# Fitting an antibody to a phage tail assembly chaperone

The site on this tail assembly chaperone from Caudoviricetes posed a mixed chemical problem. Acidic side chains lay among aromatic and aliphatic ones, so an antibody Fv had to cover oily surface while accommodating charges that are costly to strip of water.

Target sequence: MKITKVSALSGKTNEMDLDITEDRLLAWQNAADDDPNRFVQHAFPDLTDDEREFLITGVTQEEWDATFPPEEEDMDEADWVGR

Starting Fv: VH: EVQLVQSGAEVKKPGASVKVSCKASGYPIALRSMYWVRQAPGQGLEWIGEISPIQDLRNFNEKFKSRATLTVDTSTSTAYLELSSLRSEDTAVYYCARYAFNDYWGQGTLVTVSS VL: DIQMTQSPSSLSASVGDRVTITCKASQNVNKDLAWFQQKPGKAPKGLIRSISTLQSGVPSRFSGSGSGTDFTLTISSLQPEDFATYYCQQSYGLHMTFGQGTKVEIK

No assay was run, and every structure and effect on binding described here was predicted by a model. Numbering is sequential along each chain. Binder residues carry the label VH or VL, and unlabelled residues belong to the target.

At the start, VH CDR1 lay across Leu9, Trp64 and Phe68, and VH CDR2 reached Phe39, Ile56 and Thr57. Salt bridges joined VH Arg32 to Glu53, VL Asp32 to Arg52 and VL Arg49 to Asp49. This Fv was the first to serve as the current lead, the design on which new edits were made and judged.

## VH CDR2 and the acidic helix

The first design changed VH isoleucine 54 to phenylalanine and VH alanine 100 to asparagine. The isoleucine had rested against Thr57, and the alanine had grazed Glu53. The pair was predicted to benefit binding, and both edits entered the current lead. The new ring spanned Ala8, Ile56 and Thr57, while the asparagine met Asp49 and hydrogen-bonded to Glu53. Either addition may have outweighed the loss of the VL Arg49 salt bridge.

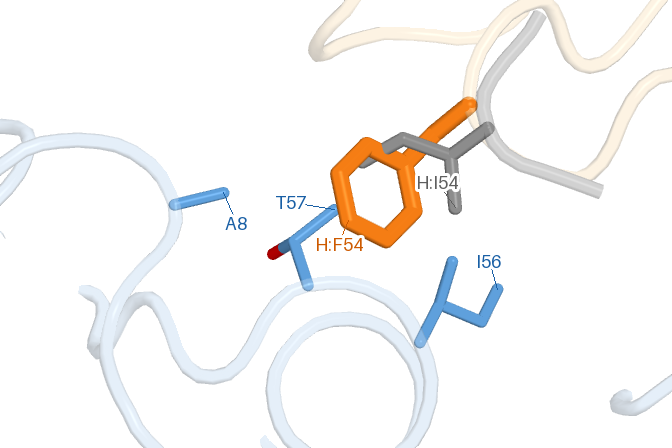
VH isoleucine 54 to phenylalanine beside Ala8, Ile56 and Thr57, with the old side chain gray, the new one orange and target residues blue. In every panel, a dashed line is a polar contact in that particular model; a bond that most other predictions lack is treated as absent in the text.

Next came VH glutamine 55 to aspartate and VH leucine 57 to tyrosine. The glutamine had touched Ile56, and the leucine Asp33, Arg38 and Phe39. Predicted binding was impaired. In a shifted pose, the aspartate hydrogen-bonded to Gln41 and the tyrosine to His42, but VH Leu31 and VH Phe54 both left Ala8. The new polar bonds apparently did not repay the disturbed packing.

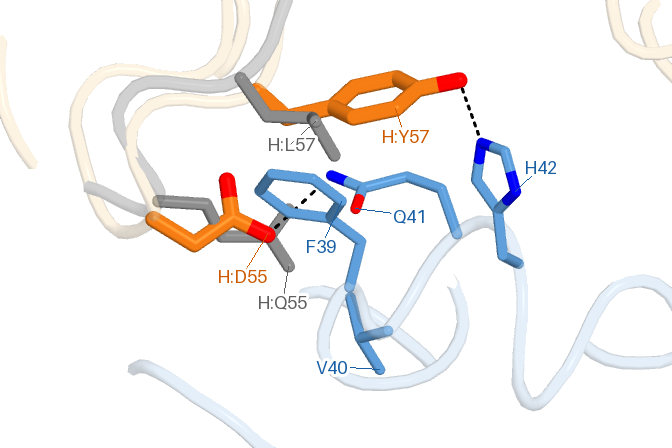
VH leucine 57 to tyrosine and glutamine 55 to aspartate near Phe39, Gln41 and His42, with the old binder laid onto the new pose.

Another design combined VH arginine 32 to glutamate, arginine 98 to leucine and phenylalanine 101 to tyrosine. All three originals had reached Trp64, VH Arg98 only faintly, and VH Arg32 had also paired with Glu53. There was reason to expect much weaker binding. The pose moved, and although the leucine met Trp64 and the tyrosine bonded to the backbone of Asp50 and Val59, the glutamate now faced Glu53. Trading attraction for repulsion was the likeliest cost.

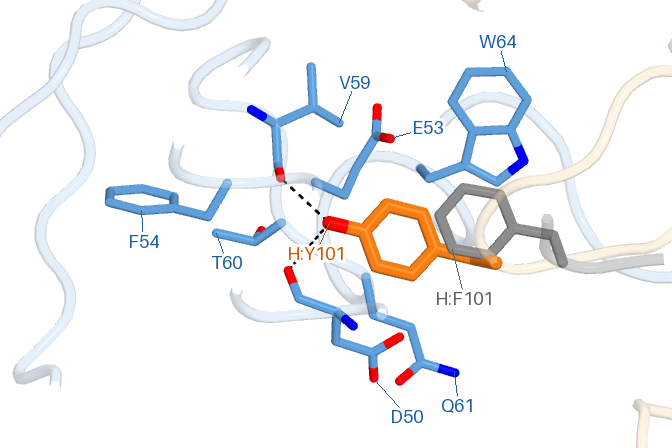
VH phenylalanine 101 to tyrosine among Asp50, Glu53, Val59, Gln61 and Trp64.

## VH CDR1 and the VL loops

VH leucine 31 to asparagine was tried with VH tyrosine 99 to leucine and VL serine 91 to threonine. VH Leu31 had lain against Ala8, Leu9 and Trp64, while the other two had brushed Asp49 and Gln41, respectively. The model indicated that these edits should weaken binding. The binder shifted and the threonine gained a backbone hydrogen bond to Gln41, but the new leucine had no stable partner. The asparagine abandoned the nonpolar patch, which probably suited an amide poorly.

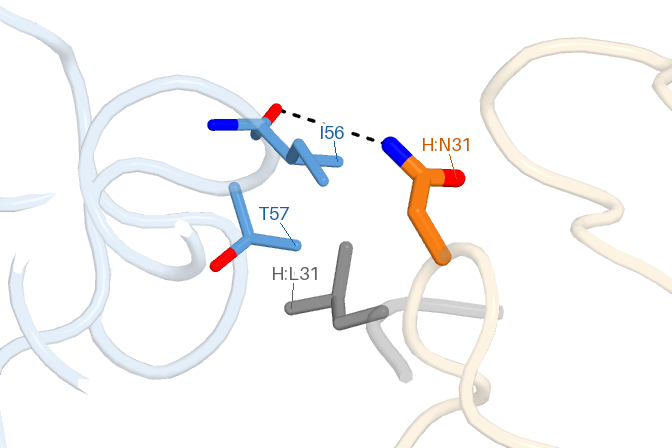
VH leucine 31 to asparagine near Ile56 and Thr57, with the old binder laid onto the new pose.

The following design changed VH asparagine 59 to methionine, VL aspartate 32 to glutamine and VL leucine 94 to valine. VH Asn59 and VL Leu94 had shared Phe39, and VL Asp32 had paired with Arg52 while lying near Asp49. Predicted affinity stayed about level, and the current lead was kept. The methionine retained Phe39, the valine held only Pro36, and the glutamine bonded to the Gln41 backbone. Losing a repulsion along with the salt bridge may have evened the balance.

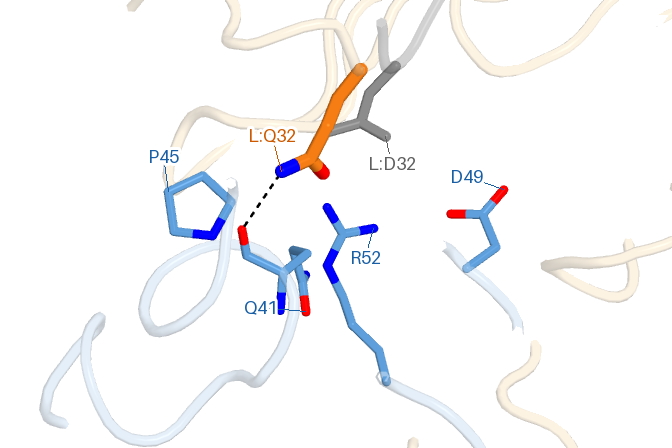
VL aspartate 32 to glutamine near Gln41, Pro45, Asp49 and Arg52.

VH leucine 31 to alanine and VL aspartate 32 to asparagine revisited the nonpolar patch and the Arg52 salt bridge. In the model, association seemed to deteriorate. The pose shifted, the asparagine bonded to the Leu47 backbone, and the alanine reached only Leu9. A methyl group was probably too short to bridge Ala8 and Trp64 as well.

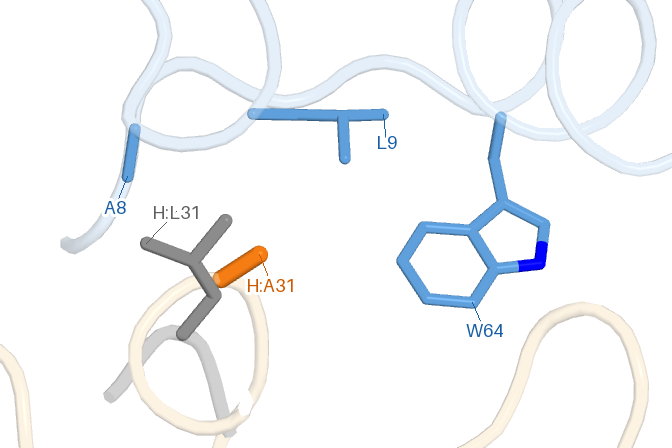
VH leucine 31 to alanine beside Ala8, Leu9 and Trp64.

VH phenylalanine 54 to alanine was combined with VL lysine 31 to arginine and VL serine 56 to aspartate. The ring had covered Ala8, Ile56 and Thr57, the lysine had skimmed Asp46 and Thr48, and the serine had bonded to the Glu71 backbone. The set was predicted to be neutral and was not adopted. None of the replacements made firm contact, which suggested that the ring was dispensable and that VH Asn100 may have mattered more in the first design.

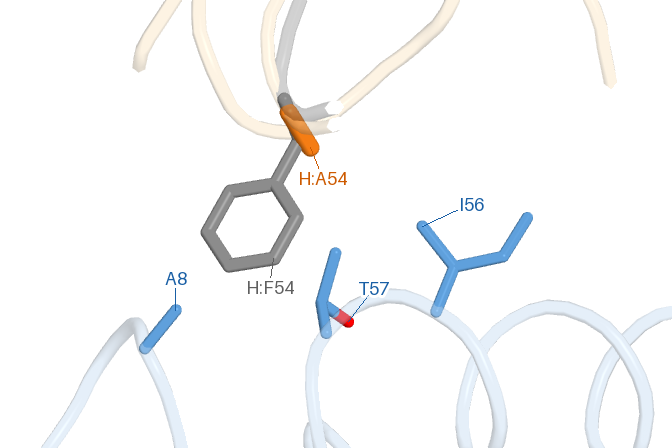
VH phenylalanine 54 to alanine beside Ala8, Ile56 and Thr57.

## Around Glu53, Trp64 and Phe39

The next edits were VH arginine 32 to glutamine, glutamine 55 to isoleucine and asparagine 59 to valine. The originals had contacted Glu53 and Trp64, Ile56, and Phe39, respectively. Computed binding was severely impaired. The valine kept Phe39 and the isoleucine bonded through its backbone to Arg38, but VH Leu31 lost Leu9 and Trp64 as the pose changed. The new glutamine hydrogen-bonded to Glu53, seemingly a poor substitute for a charged partner that also lay against Trp64.

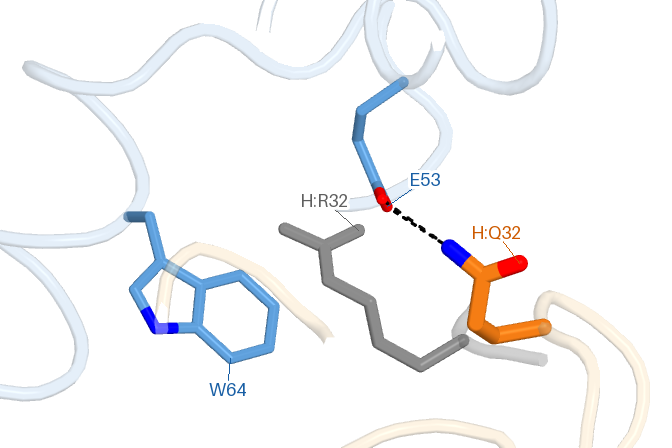
VH arginine 32 to glutamine beside Glu53 and Trp64.

VH tyrosine 27 to serine, arginine 32 to serine and asparagine 59 to arginine replaced two neighbors of Trp64 and one of Phe39. Weaker binding was expected from the model. After a shift, VH Ser27 touched Trp64 and Phe68 and VH Arg59 kept Phe39, but VH Ser32 reached nothing consistently. The missing salt bridge and the departure of VH Leu31 from Trp64 were plausible causes.

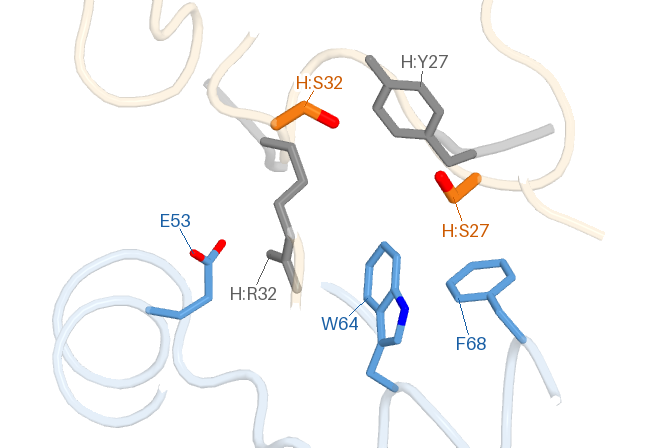
VH tyrosine 27 to serine and arginine 32 to serine near Glu53, Trp64 and Phe68.

VH leucine 57 to phenylalanine came with VH arginine 58 to tyrosine and VL serine 56 to tryptophan. The leucine had met Asp33, Arg38 and Phe39, the arginine had grazed Phe39, and the serine had bonded to Glu71. By prediction, these edits should loosen binding. The phenylalanine kept the leucine's partners, the tyrosine found none, and the tryptophan traded the hydrogen bond for contact with Pro70. These small differences did not clearly explain the decline.

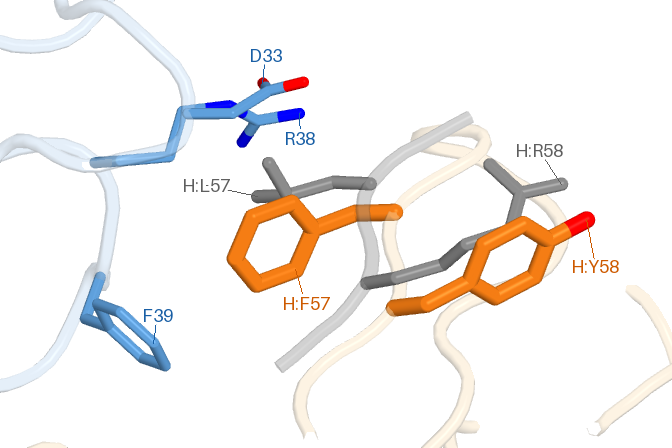
VH leucine 57 to phenylalanine and arginine 58 to tyrosine near Asp33, Arg38 and Phe39.

## The Phe68 edge and VH CDR1

VH proline 28 to asparagine and VL serine 56 to glutamine altered residues that had touched Phe68 and the Glu71 backbone. Predicted affinity fell sharply. The asparagine only skimmed Trp64 and Phe68, the glutamine lay against Pro70, and VH Leu57 lost Phe39. Because the serine's hydrogen bond had been lost without penalty in an earlier design, suspicion fell on removing the proline, whose ring both stiffens a loop and packs well against aromatics.

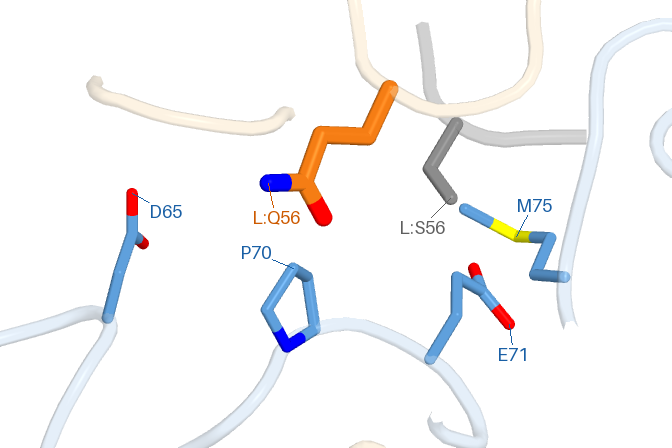
VL serine 56 to glutamine near Asp65, Pro70, Glu71 and Met75.

VH glycine 26 to serine and proline 28 to leucine were joined by VL glycine 93 to asparagine. The proline had rested on Phe68, while the glycines had brushed Phe68 and Gln41, respectively. Modelled association seemed to deteriorate greatly. Only the serine made steady contact, with Phe68, and in the altered pose VH Tyr27 and VH Leu31 both lost Trp64. Nonpolar character alone apparently could not replace proline, although losing the glycines may also have strained the loops.

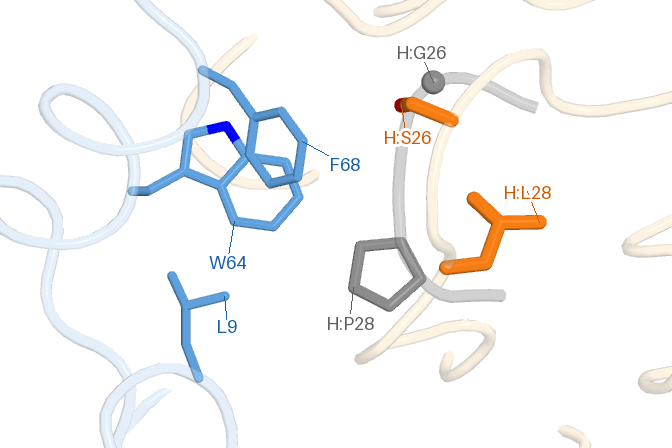
VH proline 28 to leucine and glycine 26 to serine near Leu9, Trp64 and Phe68.

VH arginine 32 to tryptophan was paired with VH arginine 58 to valine, replacing the partner of Glu53 and Trp64 and a marginal neighbor of Phe39. The edits were predicted to be highly detrimental. The valine had no partner, whereas the indole touched Leu9, Val59 and Trp64 and hydrogen-bonded to Glu53. It supplied no charge, however, and its bulk probably crowded out VH Tyr27 and VH Leu31, which both left Trp64.

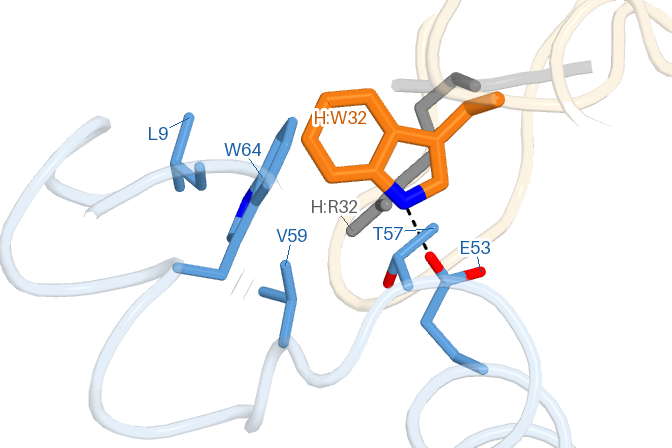
VH arginine 32 to tryptophan among Leu9, Glu53, Thr57, Val59 and Trp64.

Another design made two VH edits, tyrosine 27 to valine and tyrosine 99 to lysine. The first ring had lain against Trp64, and the second had grazed Asp49. Predicted binding was impaired. The lysine formed no salt bridge, and although the valine reached Trp64 and Phe68, the pose shifted and separated VH Pro28 from Phe68 and VH Leu31 from Trp64. As with serine at VH position 27, a smaller residue may have supported the loop less well.

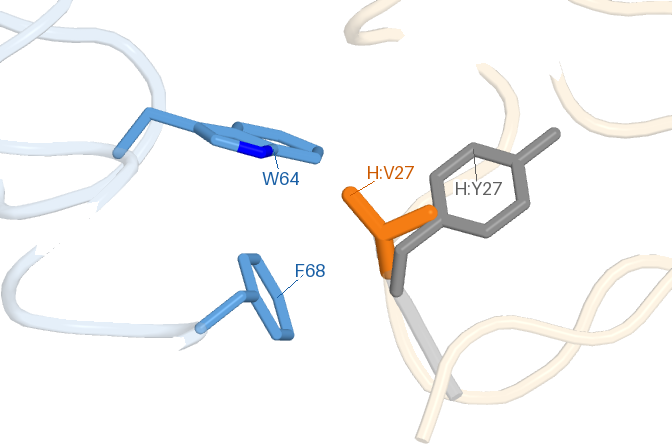
VH tyrosine 27 to valine beside Trp64 and Phe68.

## The rim near Ala8 and Asp46

VH alanine 30 to arginine was combined with VL aspartate 32 to asparagine. The alanine had lacked a stable contact, and the aspartate had sat between Arg52 and Asp49. The model gave reason to expect stronger binding, and both edits joined the current lead. The arginine hydrogen-bonded to the Ala8 backbone, the asparagine only brushed Pro45 and Arg52, and nearby VL Asn30 gained a hydrogen bond to Asp46. Both edits also made the binder less negative, which plausibly suited this acidic target. The result suggested that shortening VH Leu31 had caused the earlier decline involving the same VL edit.

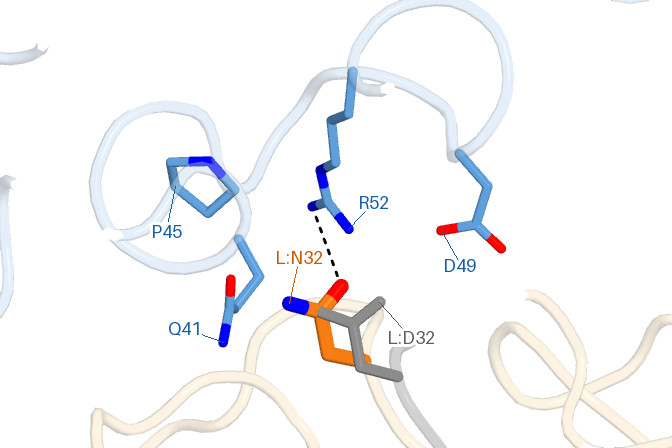
VL aspartate 32 to asparagine near Gln41, Pro45, Asp49 and Arg52.

VH serine 52 to asparagine, VL lysine 31 to histidine and VL methionine 96 to isoleucine changed residues that had no persistent contact with the target. According to the model, the set should tighten binding, and all three edits passed into the current lead. The asparagine just reached Ile56 and the others still touched nothing steadily, so the contacts left the gain unexplained.

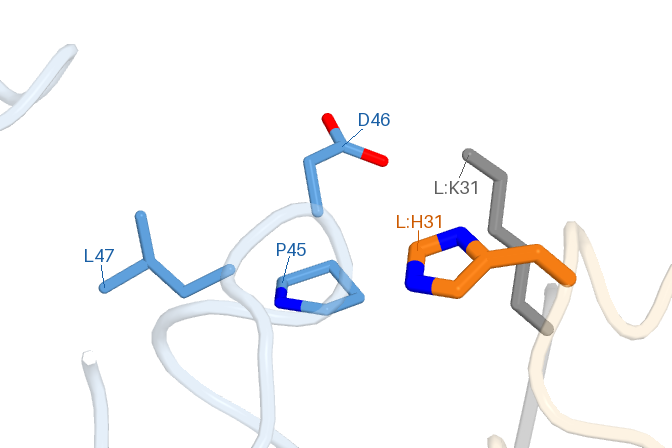
VL lysine 31 to histidine near Pro45, Asp46 and Leu47.

VH arginine 30 to isoleucine was tried with VH tyrosine 99 to lysine. The arginine had bonded to the Ala8 backbone, and the tyrosine had skimmed Asp49. Predicted affinity went down. Neither replacement held a contact, and the pose shifted, loosening the packing of VH Arg32 against Glu53. Isoleucine's inability to donate a side-chain hydrogen bond was a likely cause, but every design that replaced VH Tyr99 had also declined.

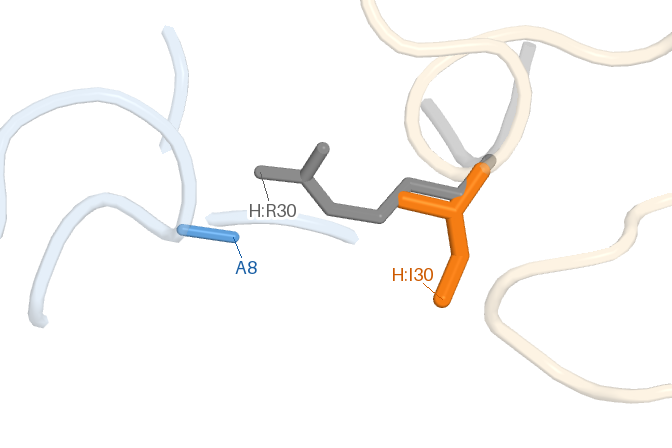
VH arginine 30 to isoleucine beside Ala8.

## The assembled interface

The best design overall carried VH Arg30, Asn52, Phe54 and Asn100, with VL His31, Asn32 and Ile96. It was predicted to bind far better than the starting Fv, with a confidently modelled interface that again included the salt bridge between VL Arg49 and Asp49.

Final Fv: VH: EVQLVQSGAEVKKPGASVKVSCKASGYPIRLRSMYWVRQAPGQGLEWIGEINPFQDLRNFNEKFKSRATLTVDTSTSTAYLELSSLRSEDTAVYYCARYNFNDYWGQGTLVTVSS VL: DIQMTQSPSSLSASVGDRVTITCKASQNVNHNLAWFQQKPGKAPKGLIRSISTLQSGVPSRFSGSGSGTDFTLTISSLQPEDFATYYCQQSYGLHITFGQGTKVEIK

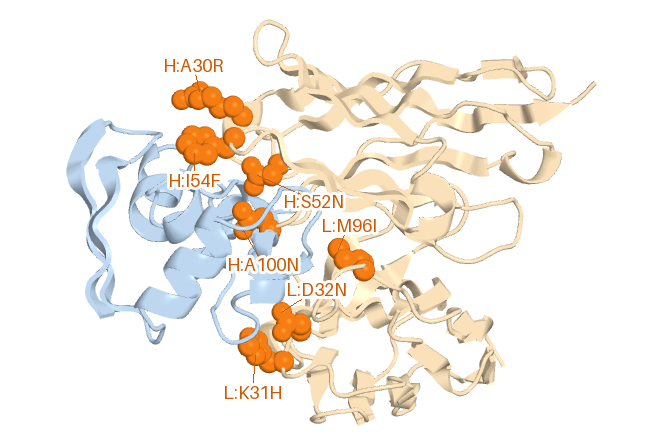
The whole final complex, with the target pale blue, the binder pale orange and side chains that differ from the start as orange spheres.

Because edits came in groups, preferences at single positions remained inferences. The predictions favored VH CDR1 as the core of the interface: an aromatic ring at position 27 against Trp64, proline at 28 against Phe68, a long hydrogen-bond donor at 30 for the Ala8 backbone, leucine at 31 across Ala8, Leu9 and Trp64, and arginine at 32 paired with Glu53.

Around that core they favored leucine at VH 57 beside Phe39, tyrosine at VH 99, and small neutral amides at VH 100 and VL 32 near the acidic helix. VH 54 and VH 59 appeared more tolerant. They disfavored an acid facing Glu53, loss of the charge at VH 32, a short or polar residue at VH 31, and replacement of VH Pro28. Extra contacts were generally not worth pulling VH CDR1 away from Trp64 and Phe68.